The starting design was a 66-residue minibinder that lay with its first helix along a mostly helical surface of the HTH-type transcriptional regulator SarZ, from an unclassified Alteromonas.

Target sequence: MTLDEMLAYRVAMLSGNLSESLYSVYAPYDLTMPQWRIMATLGTLQNKESNKESKKDCIVSMTAKQLVKATRLDKVTVTRALQQMERHRLIDKRQDTSDGRAVNVSLSITGQNVYLKILPNVIRWQEEKLASITDSEYQIFLKVIDKLTS

Starting binder sequence: DENERIIRKLRTELKIAQAEFQLTNYQMMEAGVSEEALAAHRKEAKRILKRMRELIKRTKEAKAAQ

Co-folded model of the target and the binder:
Amino acid sequence: MTLDEMLAYRVAMLSGNLSESLYSVYAPYDLTMPQWRIMATLGTLQNKESNKESKKDCIVSMTAKQLVKATRLDKVTVTRALQQMERHRLIDKRQDTSDGRAVNVSLSITGQNVYLKILPNVIRWQEEKLASITDSEYQIFLKVIDKLTS
Amino acid sequence: DENERIIRKLRTELKIAQAEFQLTNYQMMEAGVSEEALAAHRKEAKRILKRMRELIKRTKEAKAAQ
């Protein structure tokens, strides 16, 4: 069995290729990969709440623990990325009085603006990556990913 | 096939339009525009997005009839 026949190796190569290619999309905004992943996590949830047709401005927030879990990054990496994002005014931190020590993190208005500027280019990047792949092929691929992830 | 590519392109344009309308909404809020202006933007955005969804639906129906 060669490395090309090993499923885990093939998936790792694909993941690395996609991540490196995506970097060019958000790098012009001075974001590292951990910062982008945190921003995208918060921004995706914020967009989901805004689309619920509540007339309220619903501010989505997550604790550092929730961000560690959602981003699949280690705690030190998340903590450092949040400090850098706060220095650049991309996030707001608010202490959770009900949990004493918990700090809730949300995108600031500036952070949400940056996310929404990047998002169309991420969408275009993904369409370009899938350009030679039919919808049928892509749906089968997603089903296989789901089976292997469960 | 070419029909699938057309529909996929239209769906991509819809996602981009959604993101751009949300960006404009946040920029208008940051600039302190009136609630009337903000409501008018949101109403127009909903109208345009609805037309884009209808175009996708009609395109799918027209291709299925072939």

All structures and changes in binding described here were predicted by computation, and none was observed in an experiment.

Near the start of the binder's first helix, Glu4 rested against the like-charged target Asp135. Binder Arg8 formed a salt bridge with target Glu127 and hydrogen-bonded to the backbone of target Leu130 and Ile133, while binder Thr12 hydrogen-bonded to the same glutamate. In the middle, binder Lys15, Ile16 and Ala19 covered target Leu119, Pro120, Ile123 and Arg124. Further along, binder Gln22, Leu23 and Tyr26 gathered around target Leu116, and binder Glu30 met target Ile109 and Asn113. From the binder's second helix, Arg42 and Lys46 made salt bridges with target Asp57 and Glu53, respectively. Each round began from the best design so far, called the parent sequence, and all replacements were in the binder.

Round 1 made the replacement Gln27→Asp, and the variant was predicted to bind more weakly. Gln27 had only grazed target Asn113 and Lys117. Aspartate is shorter, charged and less favorable within a helix, any of which might have mattered, but the variant could not be placed reliably on the target and the cause remained open.

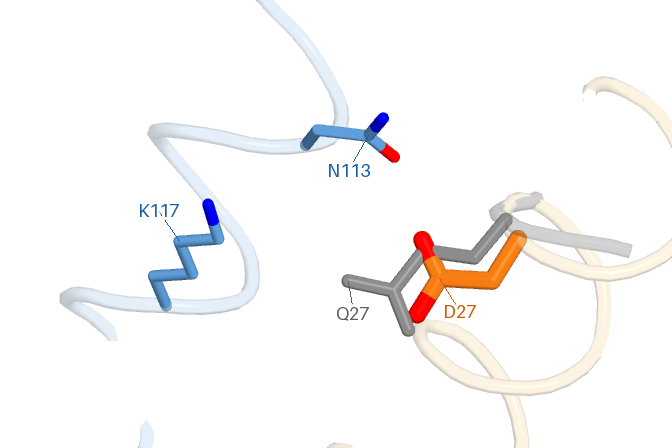
Gln27→Asp near target Asn113 and Lys117, with the old side chain in gray, the new one in orange and target residues in blue. These views use one predicted model apiece and draw its polar contacts as dashes; the description keeps to bonds found in a majority of the models.

In round 2, Ala19→Trp gave a far poorer predicted binder. The alanine methyl group had fitted against target Leu119 and Pro120 in the middle of the interface. No dependable arrangement emerged with tryptophan, plausibly because its large ring had no room where the two helices came so close.

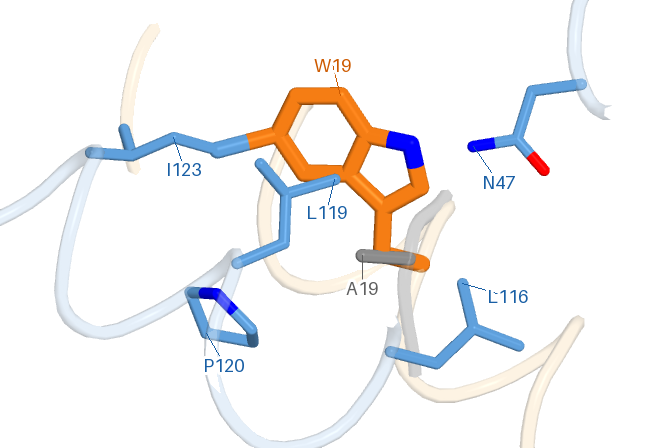
Ala19→Trp among target Leu116, Leu119, Pro120 and Ile123.

Round 3 combined Arg8→Asn with Gln22→Met, and the result was less likely to bind, by the model. Asparagine has neither the charge that paired Arg8 with target Glu127 nor the length that took it to the target backbone. Methionine might have preserved the contact of Gln22 with target Leu116, but the complex was too uncertain to tell. Neither replacement could be blamed alone, and the starting design remained the parent sequence.

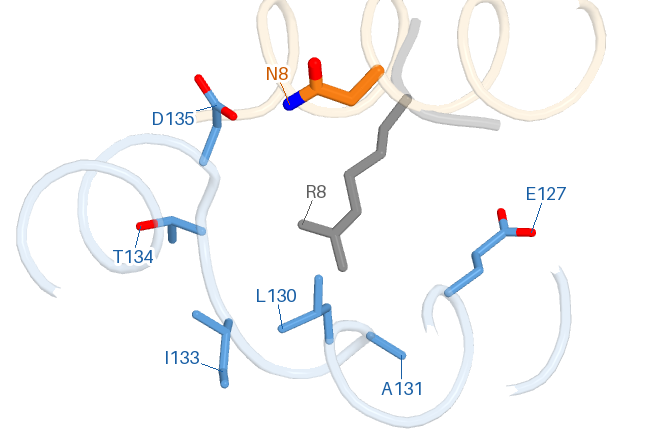
Arg8→Asn beside target Glu127, Leu130 and Ile133.

Round 4 introduced Asn3→His and Glu20→Lys, and this design was predicted to bind more tightly. Position 3 had no lasting contact with the target in either form. Glu20 had brushed target Arg124, and lysine now put a positive charge near that arginine, which would ordinarily be unfavorable. The contacts therefore did not explain the gain. Both replacements were carried forward.

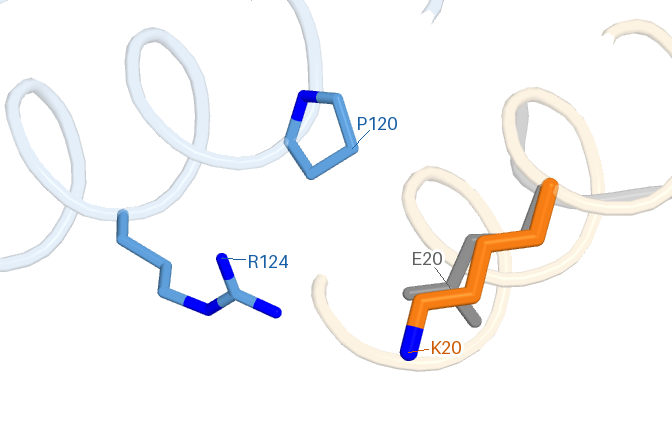
Glu20→Lys near target Pro120 and Arg124.

In round 5, Gln22→Leu produced a better predicted binder. Glutamine had leaned on target Leu116, and leucine kept that contact while also settling against target Asn47. A nonpolar side chain probably covered the target leucine better, without the cost of taking an amide partly out of water. Leu22 joined the parent sequence.

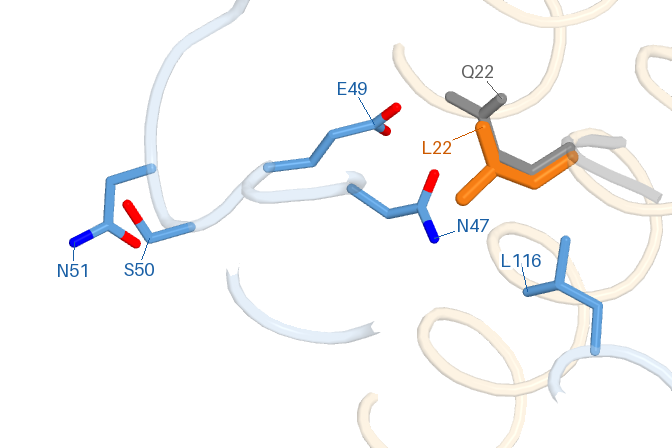
Gln22→Leu with target Asn47, Glu49 and Leu116.

Round 6 tested Lys15→Ala, which was predicted to be damaging. Both residues touched target Ile123, so the contact survived. Lysine, however, carries a long hydrocarbon stem beneath its charge, and this probably covered the isoleucine more fully than a methyl group could. Lys15 stayed.

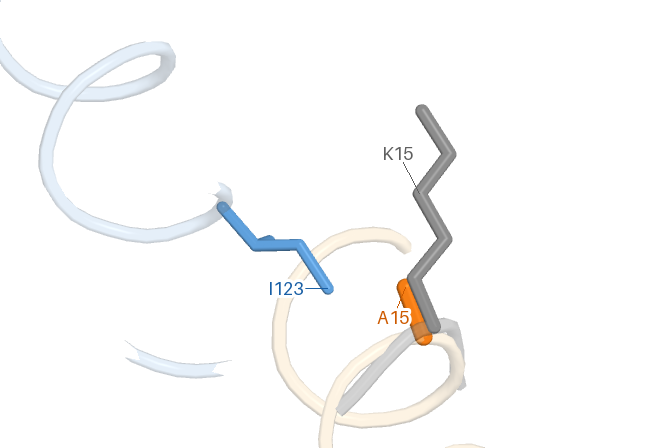
Lys15→Ala opposite target Ile123.

Round 7 paired Leu22→Gln with Glu54→Gln and was inferior by the score. The restored glutamine at position 22 still met target Leu116 but gave up target Asn47, and the hydrogen bond from binder Thr12 to target Glu127 also disappeared. Position 54 did not engage the target before or after. Given round 5, the loss of leucine was the likelier cause, and the pair was dropped.

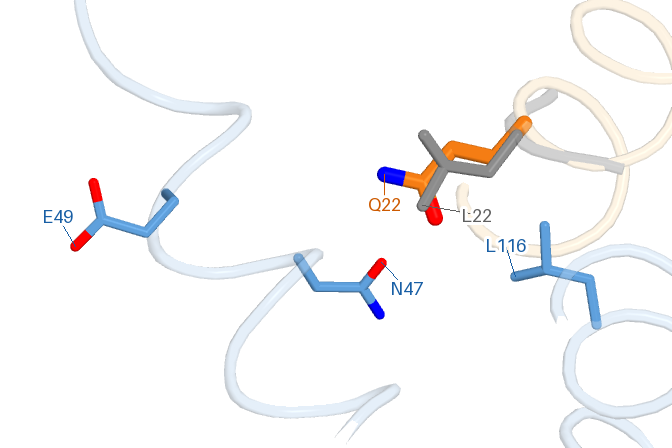
Leu22→Gln with target Asn47, Glu49 and Leu116.

In round 8, Arg11→Lys and Glu35→Asp together left predicted binding about the same. In the parent sequence, Arg11 formed a salt bridge with target Asp135, which lysine did not maintain. Position 35 made no consistent contact with either acid in place. The bridge thus appeared dispensable, as ion pairs at the edge of an interface often are. Neither replacement was kept.

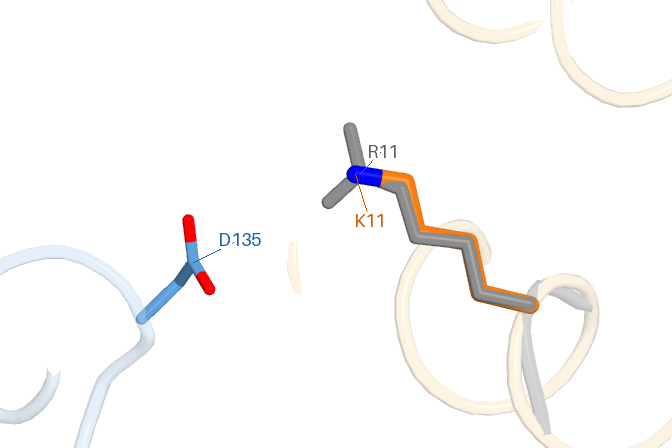
Arg11→Lys near target Asp135.

Round 9 tried Met29→Ile, which was predicted to be tolerated, with no clear gain. Neither hydrophobic side chain held a persistent contact with the target, consistent with a position on the margin of the binding face. The parent sequence kept methionine.

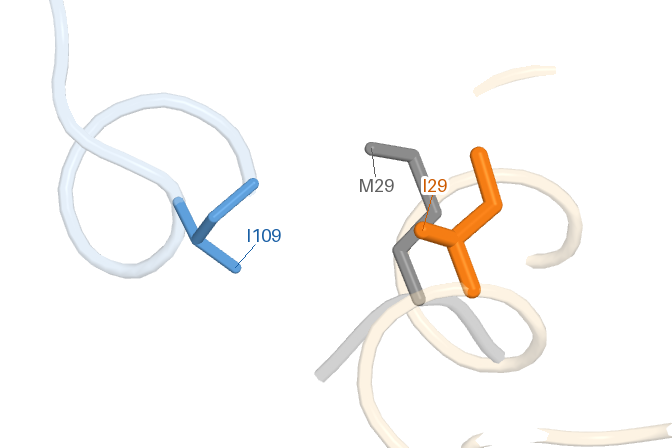
Met29→Ile in the vicinity of target Ile109.

Round 10 brought Leu23→Glu and Leu49→Asn, and the variant was predicted to bind much more weakly. Leu23 had nestled among target Asn113, Leu116 and Lys117, whereas glutamate retained only the leucine contact, a poor chemical match for a carboxylate. Position 49 stayed off the target, although replacing leucine with asparagine could have destabilized the binder's second helix. A new hydrogen bond from binder Arg8 to the backbone of target Ala131 did not compensate, and both replacements were discarded.

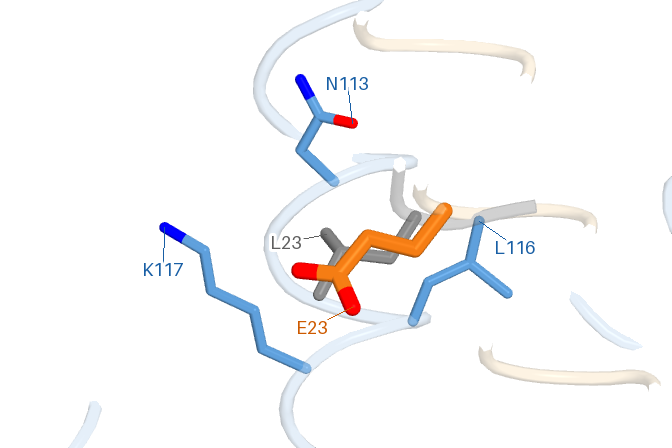
Leu23→Glu among target Asn113, Leu116 and Lys117.

With Arg8→Glu and Lys46→Asn in round 11, the design was far less likely to bind, by the model. The first replacement put a negative charge where arginine had paired with target Glu127 and donated hydrogen bonds to the target backbone. The second removed the charge that had paired with target Glu53. No trustworthy complex was obtained, so repulsion and lost salt bridges were only inferred, and the share of each replacement was unknown.

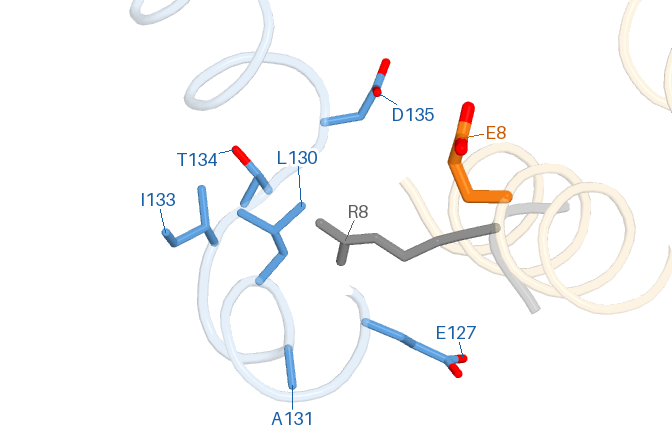
Arg8→Glu beside target Glu127, Leu130, Ile133 and Asp135.

Round 12 joined Lys15→Ile to Glu30→Asp, a pair predicted to be severely damaging. Lys15 had lain on target Ile123, while Glu30 had touched target Ile109 and hydrogen-bonded to target Asn113. The variant's position on the target was unresolved. Aspartate may have been too short to reach, and branched isoleucine may have fitted less well than flexible lysine. The parent sequence stood.

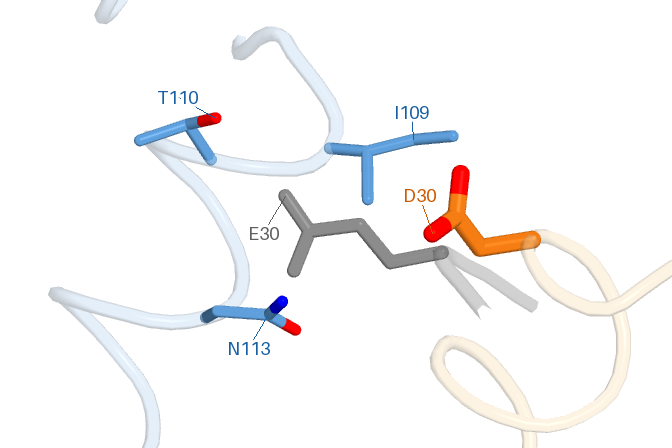
Glu30→Asp near target Ile109, Thr110 and Asn113.

In round 13, Gln18→Arg with Met29→Ile was superior by the score. Gln18 had made no stable contact, but arginine reached across to form a salt bridge with target Glu49 and a hydrogen bond to the backbone of target Asn47. Ile29 only skimmed target Ile109. Because Met29→Ile alone had been neutral in round 9, the long, positively charged arginine probably supplied the gain. Both replacements entered the parent sequence.

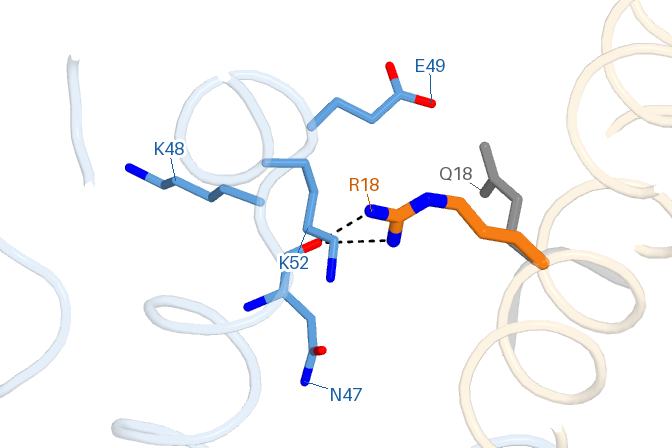
Gln18→Arg with target Asn47, Lys48, Glu49 and Lys52.

Round 14 made Ala19→Ile and Leu22→Ala, yielding a much poorer predicted binder. Ile19 kept the contacts with target Leu119 and Pro120 and added target Leu116, but Ala22 scarcely reached that leucine and lost target Asn47. Binder Arg18 and Tyr26 also lost their hydrogen bonds to that asparagine. Moving bulk from position 22 to position 19 seemed to disturb the fit of the whole neighborhood, though the effects could not be separated. Neither replacement was retained.

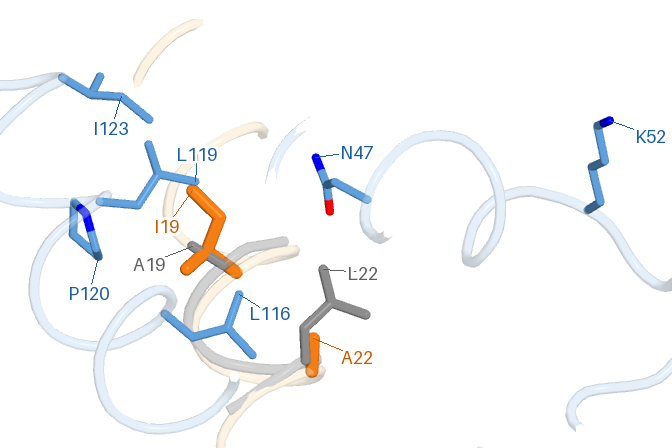
Ala19→Ile and Leu22→Ala among target Asn47, Leu116, Leu119 and Pro120.

Round 15, with Glu13→Arg and Thr24→Ile, came out about level with the parent sequence by the score. Neither position engaged the target before or after. Elsewhere, binder Glu4 lost its contact with target Asp135, including a hydrogen bond to that residue's backbone, which suggested that this meeting of acids contributed little overall. The replacements were not adopted.

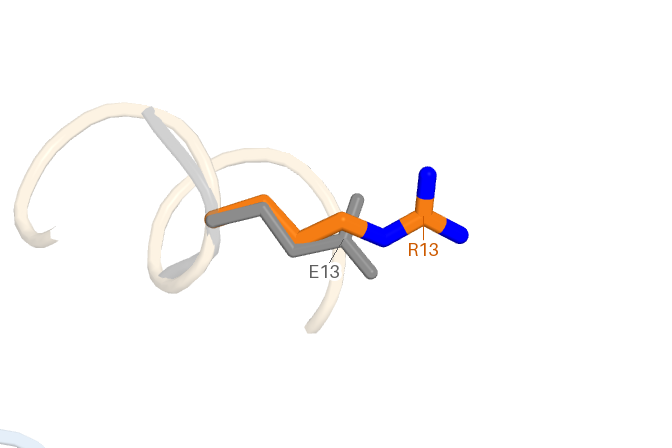
Glu13→Arg, with no target residue near enough to be drawn.

In round 16, Ile16→Val and Leu23→Ile gave a design predicted to bind far more weakly. Ile16 had fitted against target Pro120, Ile123 and Arg124, and Leu23 against target Asn113, Leu116 and Lys117. The model found no convincing placement for the variant. Both replacements preserved hydrophobicity, but valine is smaller and isoleucine branches closer to the backbone than leucine, so exact shape probably mattered at one or both sites. The pair was set aside.

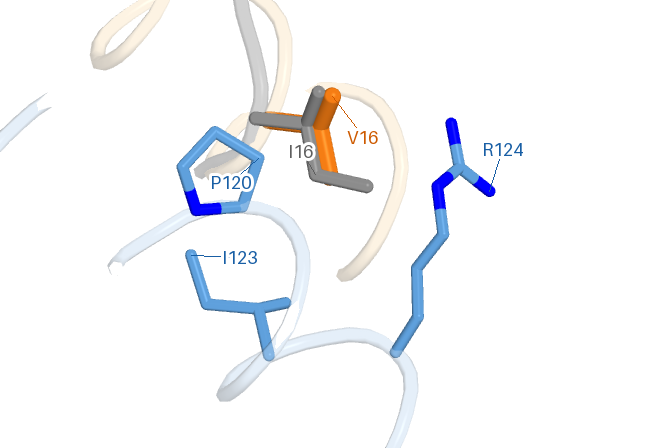
Ile16→Val opposite target Pro120, Ile123 and Arg124.

Round 17 tested Glu36→Lys, and the variant was about as likely to bind as the parent sequence, by the model. This second-helix position had no regular partner on the target with either charge, which probably explained the indifference. Glu36 remained.

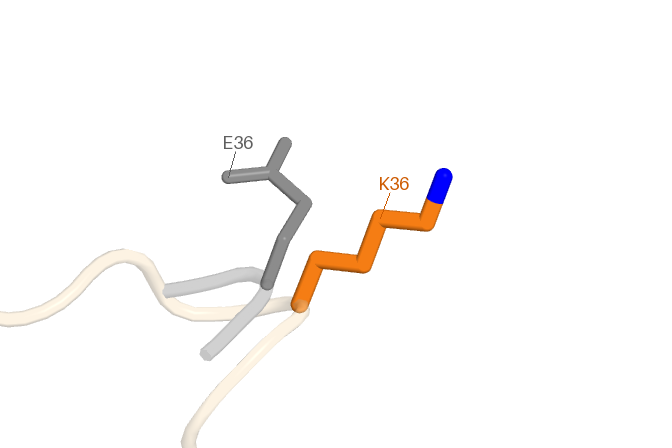
Glu36→Lys, with no target residue within drawing range.

In round 18, Ile6→Thr was predicted to be tolerated, without benefit. Although it lay on the binding helix, position 6 made no sustained target contact as either isoleucine or the smaller, more polar threonine. The replacement was not carried forward.

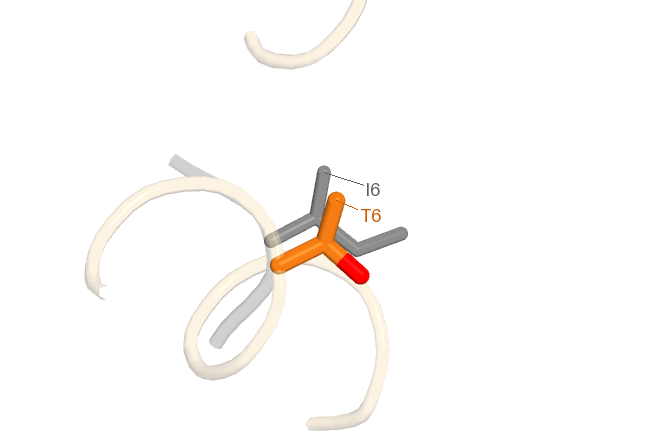
Ile6→Thr, with no target residue close enough to appear.

Round 19 made Ile16→Trp, which was far inferior by the score. Isoleucine had occupied the patch formed by target Pro120, Ile123 and Arg124, and with tryptophan the complex could not be modelled with confidence. The rigid ring was probably too large for a site suited to a compact aliphatic side chain, and Ile16 was retained.

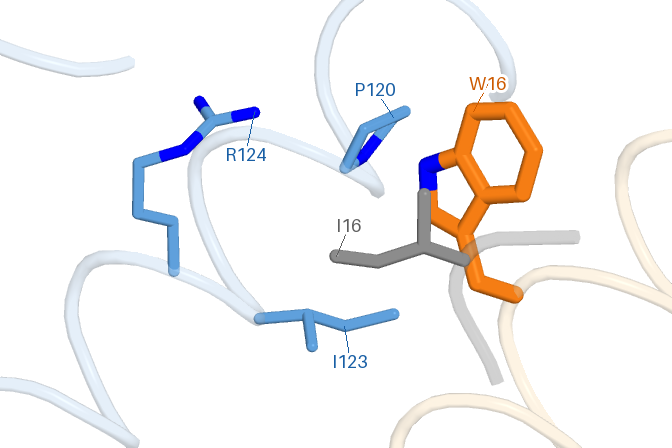
Ile16→Trp opposite target Pro120, Ile123 and Arg124.

The best design overall was the one from round 13, carrying Asn3→His, Gln18→Arg, Glu20→Lys, Gln22→Leu and Met29→Ile. It was a far better predicted binder than the starting design, and its interface was modelled with confidence. Its second helix now met the target through a salt bridge from binder Arg53 to target Glu49.

Final binder sequence: DEHERIIRKLRTELKIARAKFLLTNYQMIEAGVSEEALAAHRKEAKRILKRMRELIKRTKEAKAAQ

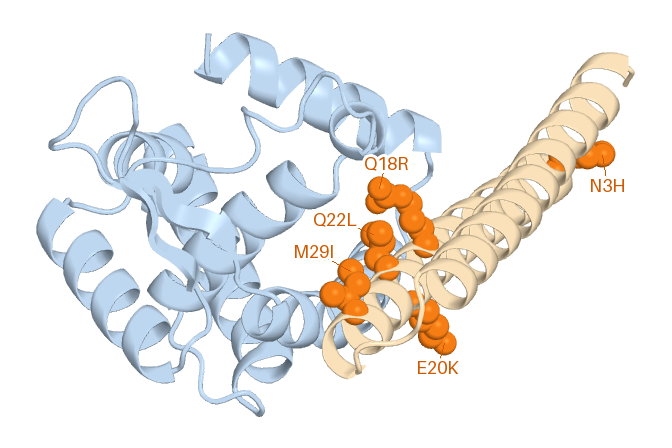
The whole final complex, with the target in pale blue, the binder in pale orange and side chains that differ from the start as orange spheres.

Against this target, the predictions favored a helix with a closely fitted nonpolar center and long polar side chains around it. On the binder, that meant isoleucine at 16, a small alanine at 19 facing target Leu119 and Pro120, leucines at 22 and 23 around target Leu116, and the long stem of Lys15 over target Ile123. Arginine was favored at 18, reaching target Asn47 and Glu49. Binder Arg8 at target Glu127 and binder Glu30 at target Asn113 also appeared worth keeping, although these, like Leu23, were only replaced alongside another residue. Binder Thr12 and Tyr26 supplied hydrogen bonds but were never varied, and His3 and Lys20 helped as a pair for no evident reason.

The predictions disfavored tryptophan at binder position 16 or 19, alanine at 15 and aspartate at 27, along with combinations that removed Arg8, shortened Leu22 or Glu30, or altered the charge or shape of Leu23. Most replacements away from the binding face made little predicted difference.